The target is a bacterial translation elongation factor EFTu-like domain-containing protein.

Target sequence: MVVLGRAEVRATFKIPKHGFIAGCYVVEGEIRRNAKARVLRQTEVKFEGEFASLKHHTEDVREIRQGFECGIGLKGFNDIKVGDQIECFTTELVPVA

Starting nanobody, numbered sequentially along the chain: QVQLVESGGGLVQAGDSLRLSCAASGRTSSIGTSGWFRQALGKEREFVAVINRSGGRTYYTDSVKGRFTISRDNAKNTVYLQMNSLKPEDTAVYYCARIAVKTDLLLALPEIFDYWGQGTQVTVSS

Predicted starting complex, target first:
Amino acid sequence: MVVLGRAEVRATFKIPKHGFIAGCYVVEGEIRRNAKARVLRQTEVKFEGEFASLKHHTEDVREIRQGFECGIGLKGFNDIKVGDQIECFTTELVPVA
Amino acid sequence: QVQLVESGGGLVQAGDSLRLSCAASGRTSSIGTSGWFRQALGKEREFVAVINRSGGRTYYTDSVKGRFTISRDNAKNTVYLQMNSLKPEDTAVYYCARIAVKTDLLLALPEIFDYWGQGTQVTVSS
């Protein structure tokens, strides 16, 4: 597991028929649409799976770097709360040094 | 329980200016990011401009950058859109919209806006 970035959930928005979008700020690294997502609340993992959407301002984007805001949807997870951390990671093997 | 009322629309000629206002009433303490959208006849509603809750950050669609300025007066619960150098392609019904959650996030997805005005017509003739 390689952590690519982390976003902080600062607002949540209910979308009729589509669940929730997390309004986030990327605090470290980057969020990539095609990577894996993990939701941390305090130190507990509440979700591990895939992004359903990644949005910046009005548009779907492939990635968002630290220092920017984004809207994040998660596949099959709607218990997202303000204060949660969303880690972006990949399961690509990394050589052990 | 927030009501938004737009005003300031009208018929003008290309090159003219207009200033739109969006007054909010009701439980205005819950209002965050605010924005303007527009819908031309036969087209989808499109984003125009957004301003965060504090008023310090803004974002504009490319076709209005340099011509339109969004601003807000939180004491009056009013958001403005100053539209300069108007073009016929700016003709549309302009809607103000606001997010119910107290947030400074600068997201402009129409689906996250909870409150919408009824719209004000802006018509720019050549």

Every structure and every effect on binding described here is computed rather than measured.

## Variant 1: Tyr59 and Ile112

Two binder residues change: Tyr59 to Gln in CDR2 and Ile112 to Phe in CDR3. In the parent, the starting nanobody, Tyr59 rests against target His57 and Ile112 against target Phe13. The variant is predicted to bind much more weakly and is dropped. It has no reliable modelled pose. Losing the tyrosine ring or crowding Phe13 could each be responsible.

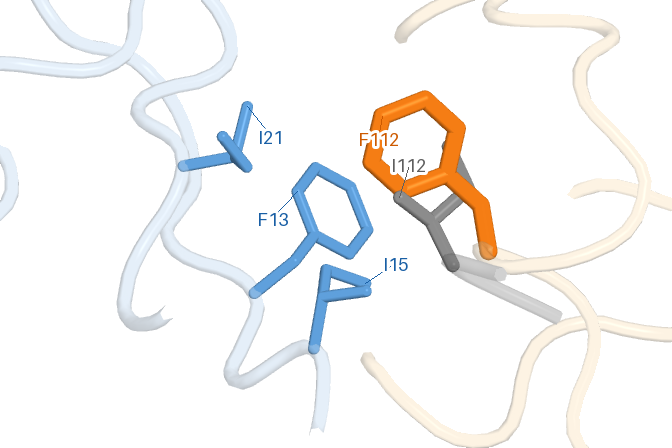
Ile112 to Phe near target Phe13, Ile15 and Ile21, with the old side chain gray, the new one orange and target residues blue. Only one of the repeated predictions is pictured each time, with dashes for its possible hydrogen bonds; the text goes by what most predictions agree on, which may be fewer bonds.

## Variant 2: Val101

The edit is Val101 to Ile, at a CDR3 position that only grazes target Ala11 and Thr12. Predicted binding is essentially unchanged, and the parent stays. The longer side chain reaches target Phe13, but binder Ile99 and Ile112 already touch that ring, so further cover may add little.

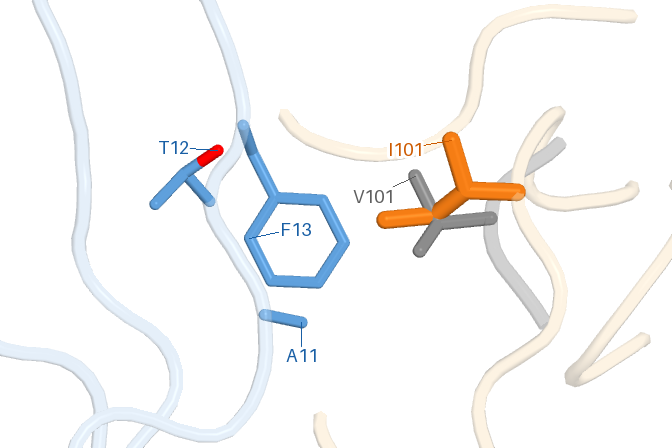
Val101 to Ile beside target Ala11, Thr12 and Phe13.

## Variant 3: Arg57 and Leu105

This variant combines Arg57 to Phe in CDR2 with Leu105 to Ile in CDR3. The arginine forms a salt bridge with target Glu69, and the leucine lies against target Arg10, Gly23 and Glu69. The pair is expected to hurt and is not kept. The binder's placement becomes uncertain. Phenylalanine cannot pair with a carboxylate, and isoleucine branches closer to the backbone than leucine, so either may disturb the fit around Glu69.

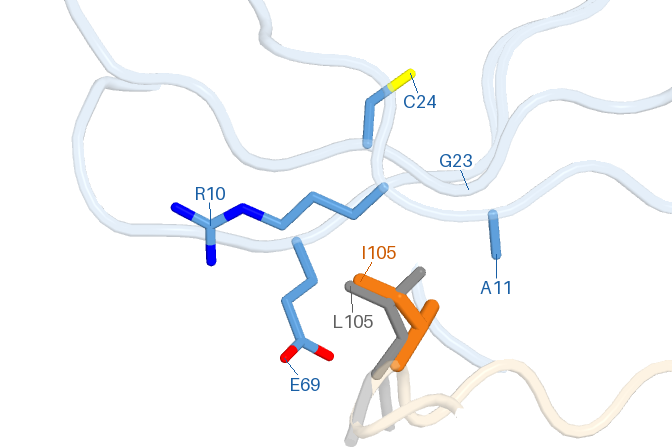
Leu105 to Ile with target Arg10, Ala11, Gly23, Cys24 and Glu69.

## Variant 4: Thr103 and Glu111

Within CDR3, the edits are Thr103 to Met and Glu111 to Trp. Thr103 makes glancing contact with target Ala11, while Glu111 leans on target Ile15. The result is a poorer predicted binder, and the parent is retained. No dependable pose emerges. Both replacements are larger and more hydrophobic, and there may be too little room for one or both.

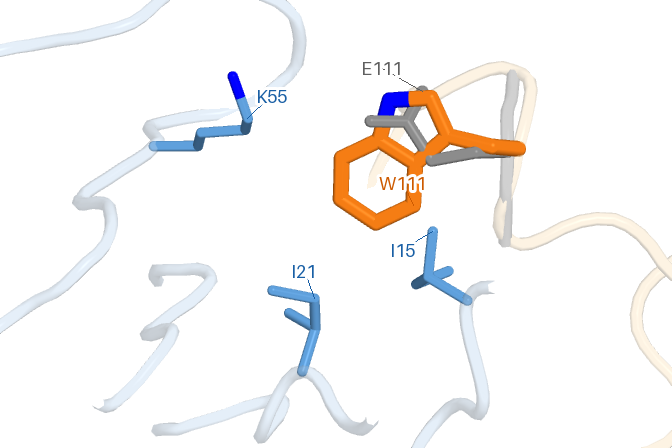
Glu111 to Trp near target Ile15, Ile21 and Lys55.

## Variant 5: Leu107

A single CDR3 edit, Leu107 to Gln, alters the side chain lying on target Cys70 and Gly71. It is predicted to diminish binding and is discarded. The variant cannot be placed with confidence. That stretch of target strand offers a largely nonpolar surface, where an amide would probably give up water without finding hydrogen-bond partners in return.

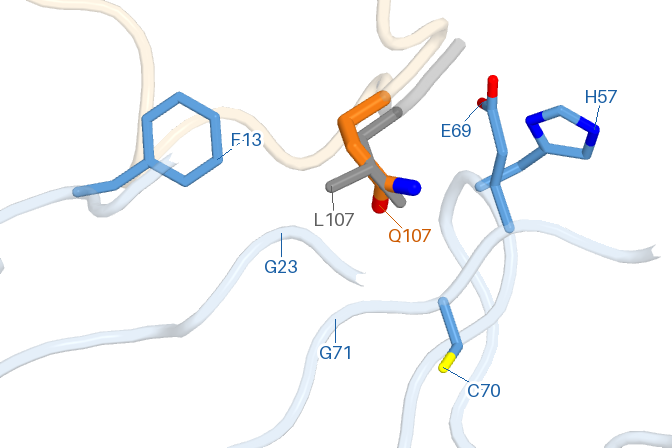
Leu107 to Gln among target Phe13, Gly23, His57, Glu69, Cys70 and Gly71.

## Variant 6: Arg57 and Leu107

Here Arg57 to Pro accompanies Leu107 to Asp. In the parent, these residues supply the salt bridge to target Glu69 and the packing on target Cys70 and Gly71. Together the edits are predicted to destabilize the complex severely, so neither is kept. The pose is unresolved. Removing a positive charge and adding a negative one near Glu69 is plausibly costly, and proline may also distort CDR2.

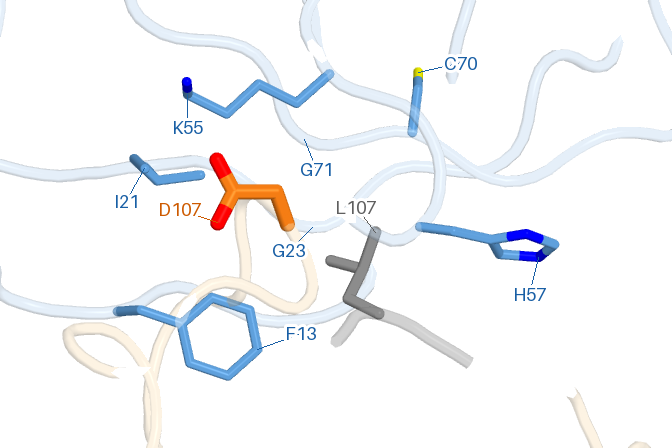
Leu107 to Asp, overlaid on the parent's pose, with target Phe13, Ile21, Gly23, Lys55, His57, Cys70 and Gly71.

## Variant 7: Ala108 and Leu109

Two CDR3 neighbors change, Ala108 to Ile and Leu109 to Arg. Ala108 shares a backbone-to-backbone hydrogen bond with target His57, and Leu109 contacts target Lys55 and Thr58. Far weaker binding is predicted, and the parent stands. No trustworthy arrangement is found. Arginine would bring positive charge close to Lys55, while isoleucine may crowd the close approach of the two backbones.

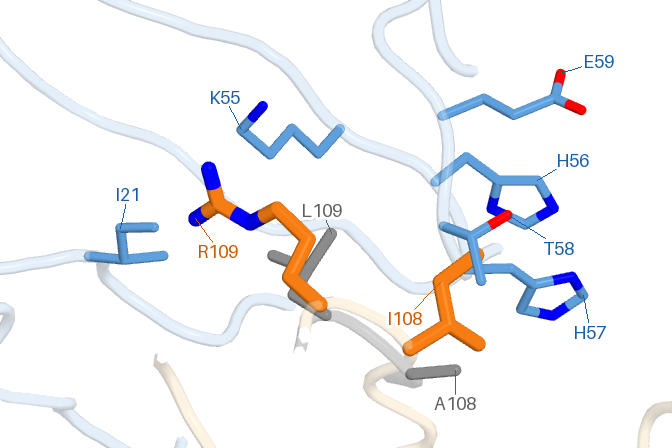
Leu109 to Arg and Ala108 to Ile, overlaid on the parent's pose, near target Ile21, Lys55, His56, His57, Thr58 and Glu59.

## Variant 8: Leu107 and Ile112

The edits are Leu107 to Asn, over target Cys70 and Gly71, and Ile112 to Val, against target Phe13. They are expected to hurt considerably and are set aside. Where this variant would sit is unclear. Asparagine likely shares the drawback of glutamine at position 107, and the shorter valine may loosen the packing on Phe13.

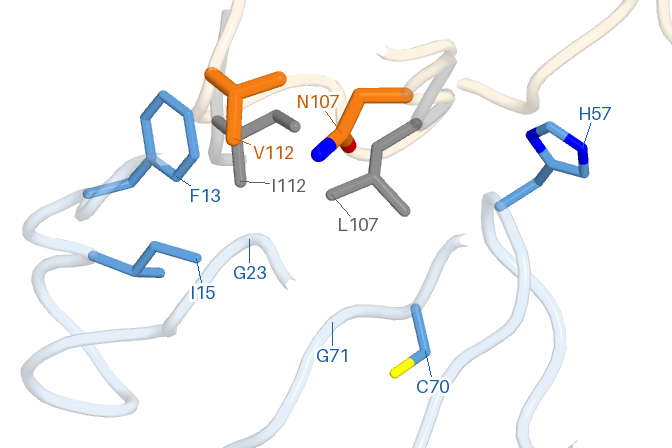
Leu107 to Asn and Ile112 to Val with target Phe13, Ile15, Gly23, His57, Cys70 and Gly71.

## Variant 9: Asp104 and Ala108

This variant pairs Asp104 to Lys with Ala108 to Gln, both in CDR3. Asp104 only brushes target Glu69, whereas Ala108 bonds to the backbone of target His57. It is a much poorer predicted binder and goes no further. Its pose is uncertain. Lysine near Glu69 might seem complementary, but the aspartate could be supporting the loop's shape, or glutamine could be too large for position 108.

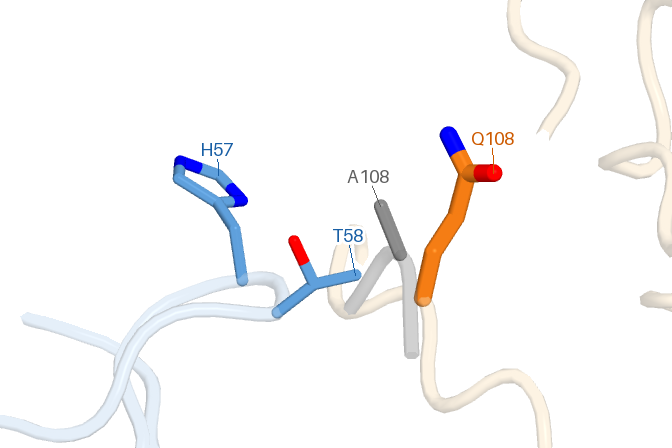
Ala108 to Gln beside target His57 and Thr58.

## Variant 10: Leu106 and Leu107

Adjacent CDR3 leucines are replaced, Leu106 to Gly and Leu107 to Tyr. The first hydrogen-bonds through its backbone to target Glu69, and the second covers target Cys70 and Gly71. The combination is predicted to diminish binding sharply, leaving the parent in place. No convincing pose results. Glycine could still form the bond but may leave the loop too flexible, and tyrosine adds bulk and a hydroxyl to a nonpolar contact.

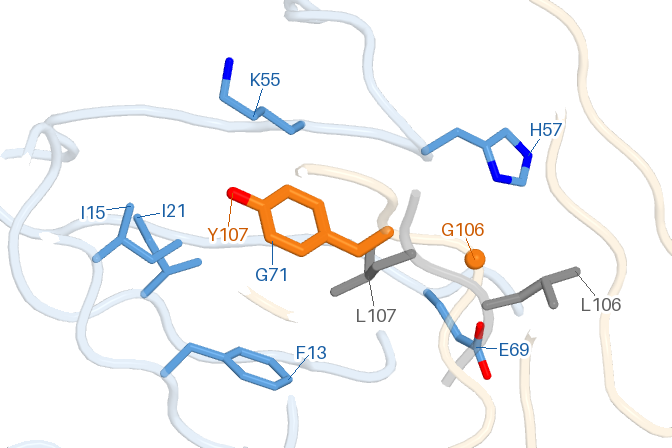
Leu107 to Tyr and Leu106 to Gly near target Phe13, Ile15, Ile21, Lys55, His57, Glu69 and Gly71.

## Variant 11: Leu107 and Ala108

The edits are Leu107 to Phe, on target Cys70 and Gly71, and Ala108 to Ile, at the backbone bond to target His57. The variant is predicted to bind more weakly and is not adopted. Phe107 keeps the leucine's contacts and adds target Phe13 and Ile21, while binder Ile112 gains target Ile15. Ile108 packs against target His57 and Thr58, but the backbone hydrogen bond is no longer seen. The extra hydrophobic contact may not repay that loss.

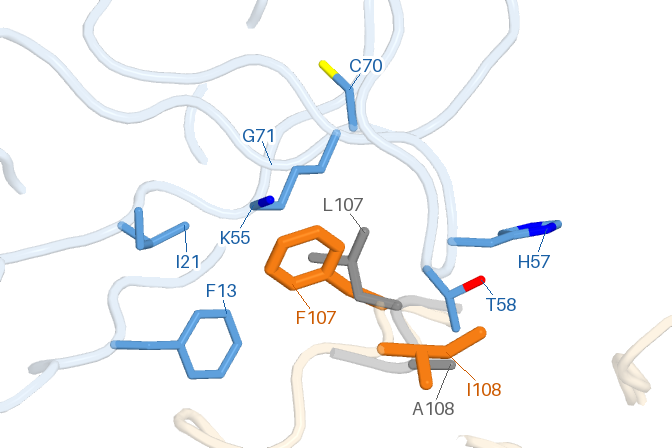
Leu107 to Phe and Ala108 to Ile with target Phe13, Ile21, Lys55, His57, Thr58, Cys70 and Gly71.

## Variant 12: Ser34

Ser34 to Ala removes a hydroxyl from a CDR1 residue with no lasting target contact. The edit is predicted to be neutral and is not carried forward. Alanine likewise stays clear of the target. A backbone hydrogen bond appears between binder Leu106 and target His57, without evident benefit.

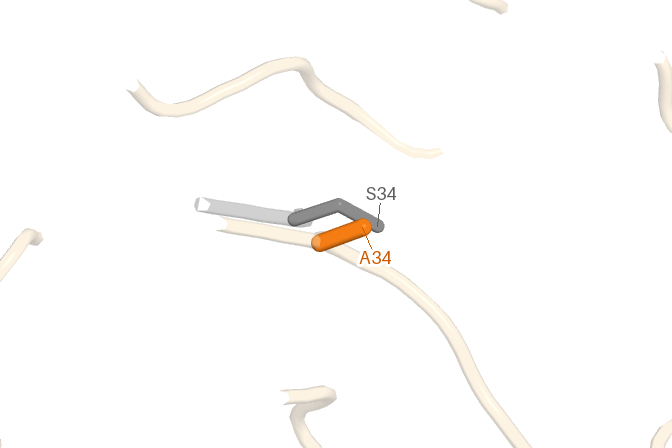
Ser34 to Ala, with no target residue close enough to draw.

## Variant 13: Leu109 and Pro110

In CDR3, Leu109 to Pro is combined with Pro110 to Glu. Leu109 touches target Lys55 and Thr58, while Pro110 has no persistent partner on the target. The pair is predicted to boost binding, and this variant becomes the parent.

Pro109 keeps the Lys55 contact but gives up Thr58, and Glu110 makes no stable contact. Elsewhere, binder Glu111 gains a salt bridge with target Lys55, binder Thr103 settles on target Ala11, and binder Leu107 reaches target His57. Moving the proline one place earlier may set the loop in a better shape, though the added negative charge could also matter.

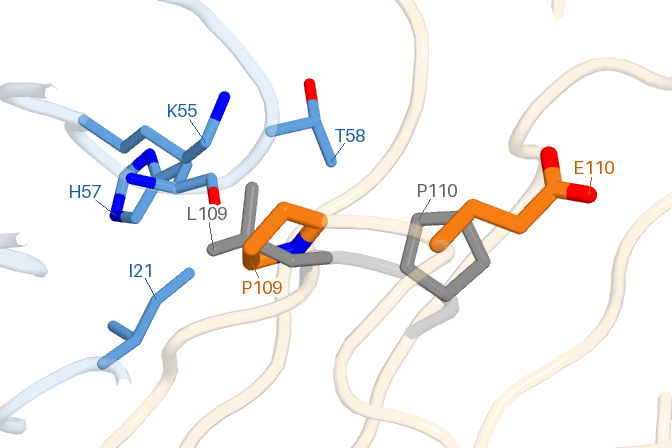
Leu109 to Pro and Pro110 to Glu near target Ile21, Lys55, His57 and Thr58.

## Variant 14: Ala108 and Pro109

The edits are Ala108 to Gly and Pro109 to Gly, at the backbone bond to target His57 and the contact with target Lys55. They are predicted to destabilize the complex, and the parent is kept. Gly108 preserves the hydrogen bond, but Gly109 only skims target His57 and Thr58. Binder Leu105 loses target Arg10, and binder Leu107 loses target His57 and Gly71. Consecutive glycines probably slacken the loop enough to disturb packing several residues away.

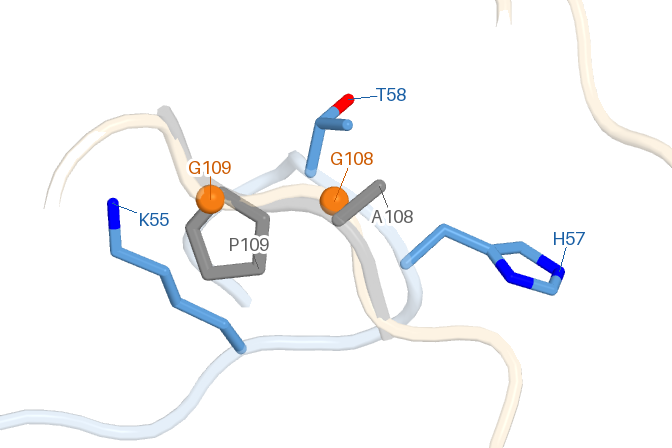
Pro109 to Gly and Ala108 to Gly beside target Lys55, His57 and Thr58.

## Variant 15: Tyr59 and Leu106

Tyr59 to Met replaces the ring against target His57, and Leu106 to Arg alters the residue whose backbone bonds to target Glu69. This variant is predicted to bind far more weakly and is dropped. Its position on the target is poorly defined. Methionine may be an inadequate substitute for a flat ring, or the leucine side chain may help to hold CDR3 in shape.

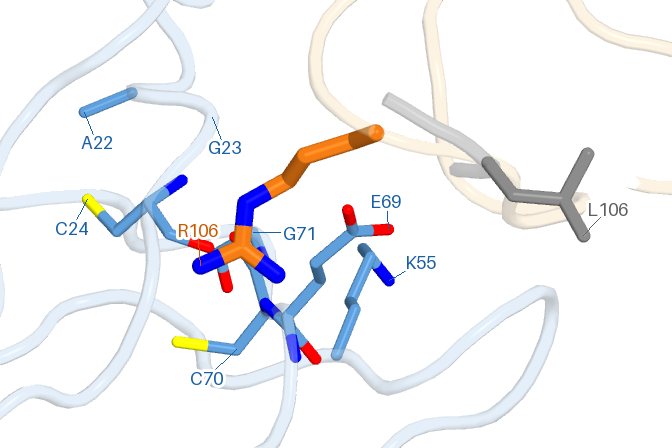
Leu106 to Arg, overlaid on the parent's pose, with target Ala22, Gly23, Cys24, Lys55, Glu69, Cys70 and Gly71.

## Variant 16: Thr33

Thr33 to Gly strips the side chain from a CDR1 residue that does not consistently touch the target. The edit is expected to help and is carried into the new parent. Gly33 makes no steady contact either, and binder Leu107 loses its contact with target His57. The contacts do not explain the gain, which may come from how CDR1 fits against the rest of the nanobody.

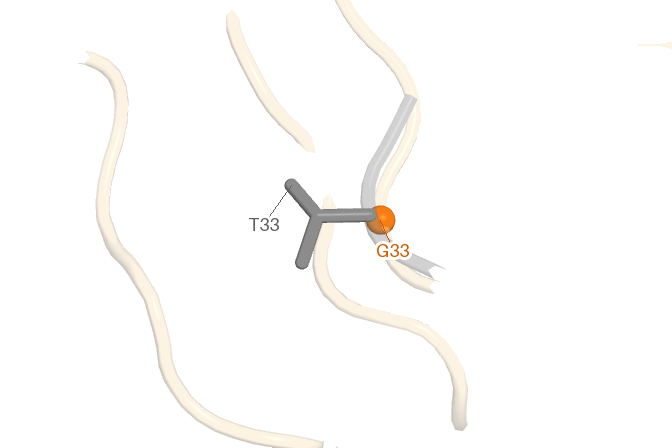
Thr33 to Gly, with no target residue near enough to show.

## Variant 17: Ser30 and Ile31

The edits are Ser30 to Gly and Ile31 to Leu, at CDR1 positions without regular target contact. The variant is predicted to bind more tightly and takes over as the parent. Neither new residue engages the target, so the contacts give no reason. An indirect effect on loop conformation is possible, and it cannot be assigned to either edit alone.

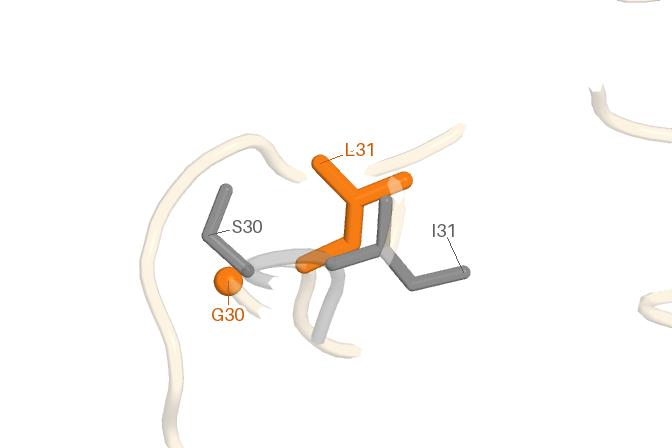
Ser30 to Gly and Ile31 to Leu, with no target residue within drawing range.

## Variant 18: Leu106

Leu106 to Pro changes the CDR3 residue that hydrogen-bonds through its backbone to target Glu69. It is expected to hurt badly, and the parent remains. No credible pose is obtained. Proline lacks an amide hydrogen and restricts the backbone, so it probably disrupts the bond or the local shape that permits it.

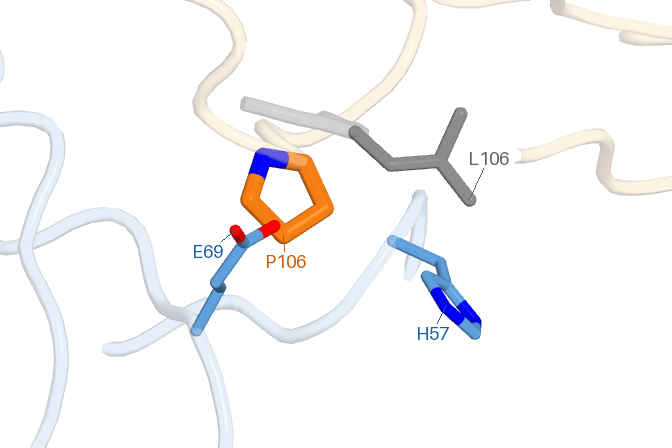
Leu106 to Pro, overlaid on the parent's pose, near target His57 and Glu69.

## The resulting design

The best design is variant 17, which carries Ser30 to Gly, Ile31 to Leu, Thr33 to Gly, Leu109 to Pro and Pro110 to Glu. It is a far better predicted binder than the starting nanobody, and its interface is modelled with confidence.

Final sequence: QVQLVESGGGLVQAGDSLRLSCAASGRTSGLGGSGWFRQALGKEREFVAVINRSGGRTYYTDSVKGRFTISRDNAKNTVYLQMNSLKPEDTAVYYCARIAVKTDLLLAPEEIFDYWGQGTQVTVSS

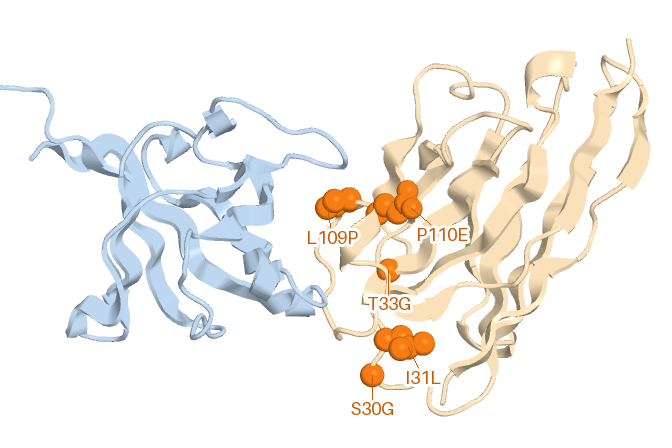
The whole final complex, with the target pale blue, the binder pale orange and side chains that differ from the start as orange spheres.

## What the target asks of a binder

The predictions favor a CDR3 that lays aliphatic side chains across the target's strands. Binder Ile99, Val101, Thr103, Leu107 and Ile112 gather around target Phe13, with Leu107 also on target Cys70. Binder Leu105 covers target Arg10, Gly23 and Glu69. Backbone hydrogen bonds from binder Leu106 to target Glu69 and from binder Ala108 to target His57 flank Leu107, and Pro109 rests on target Lys55.

Around this core, the favored design pairs opposite charges, binder Arg57 with target Glu69 and binder Glu111 with target Lys55. Binder Tyr59 and framework Phe47 place aromatic rings against target His57 and Thr58, respectively.

The predictions argue most directly against glutamine at binder position 107 and proline at 106. Paired edits also caution against other polar or aromatic residues at 107, bulk at 108, glycines at 108 and 109, and loss of Arg57 or Tyr59, although their individual effects are not isolated. Added contact alone brings no assured gain. The predictions instead favor preserving the core while adjusting the residues that may shape the loops, at positions 109 and 110 and in CDR1.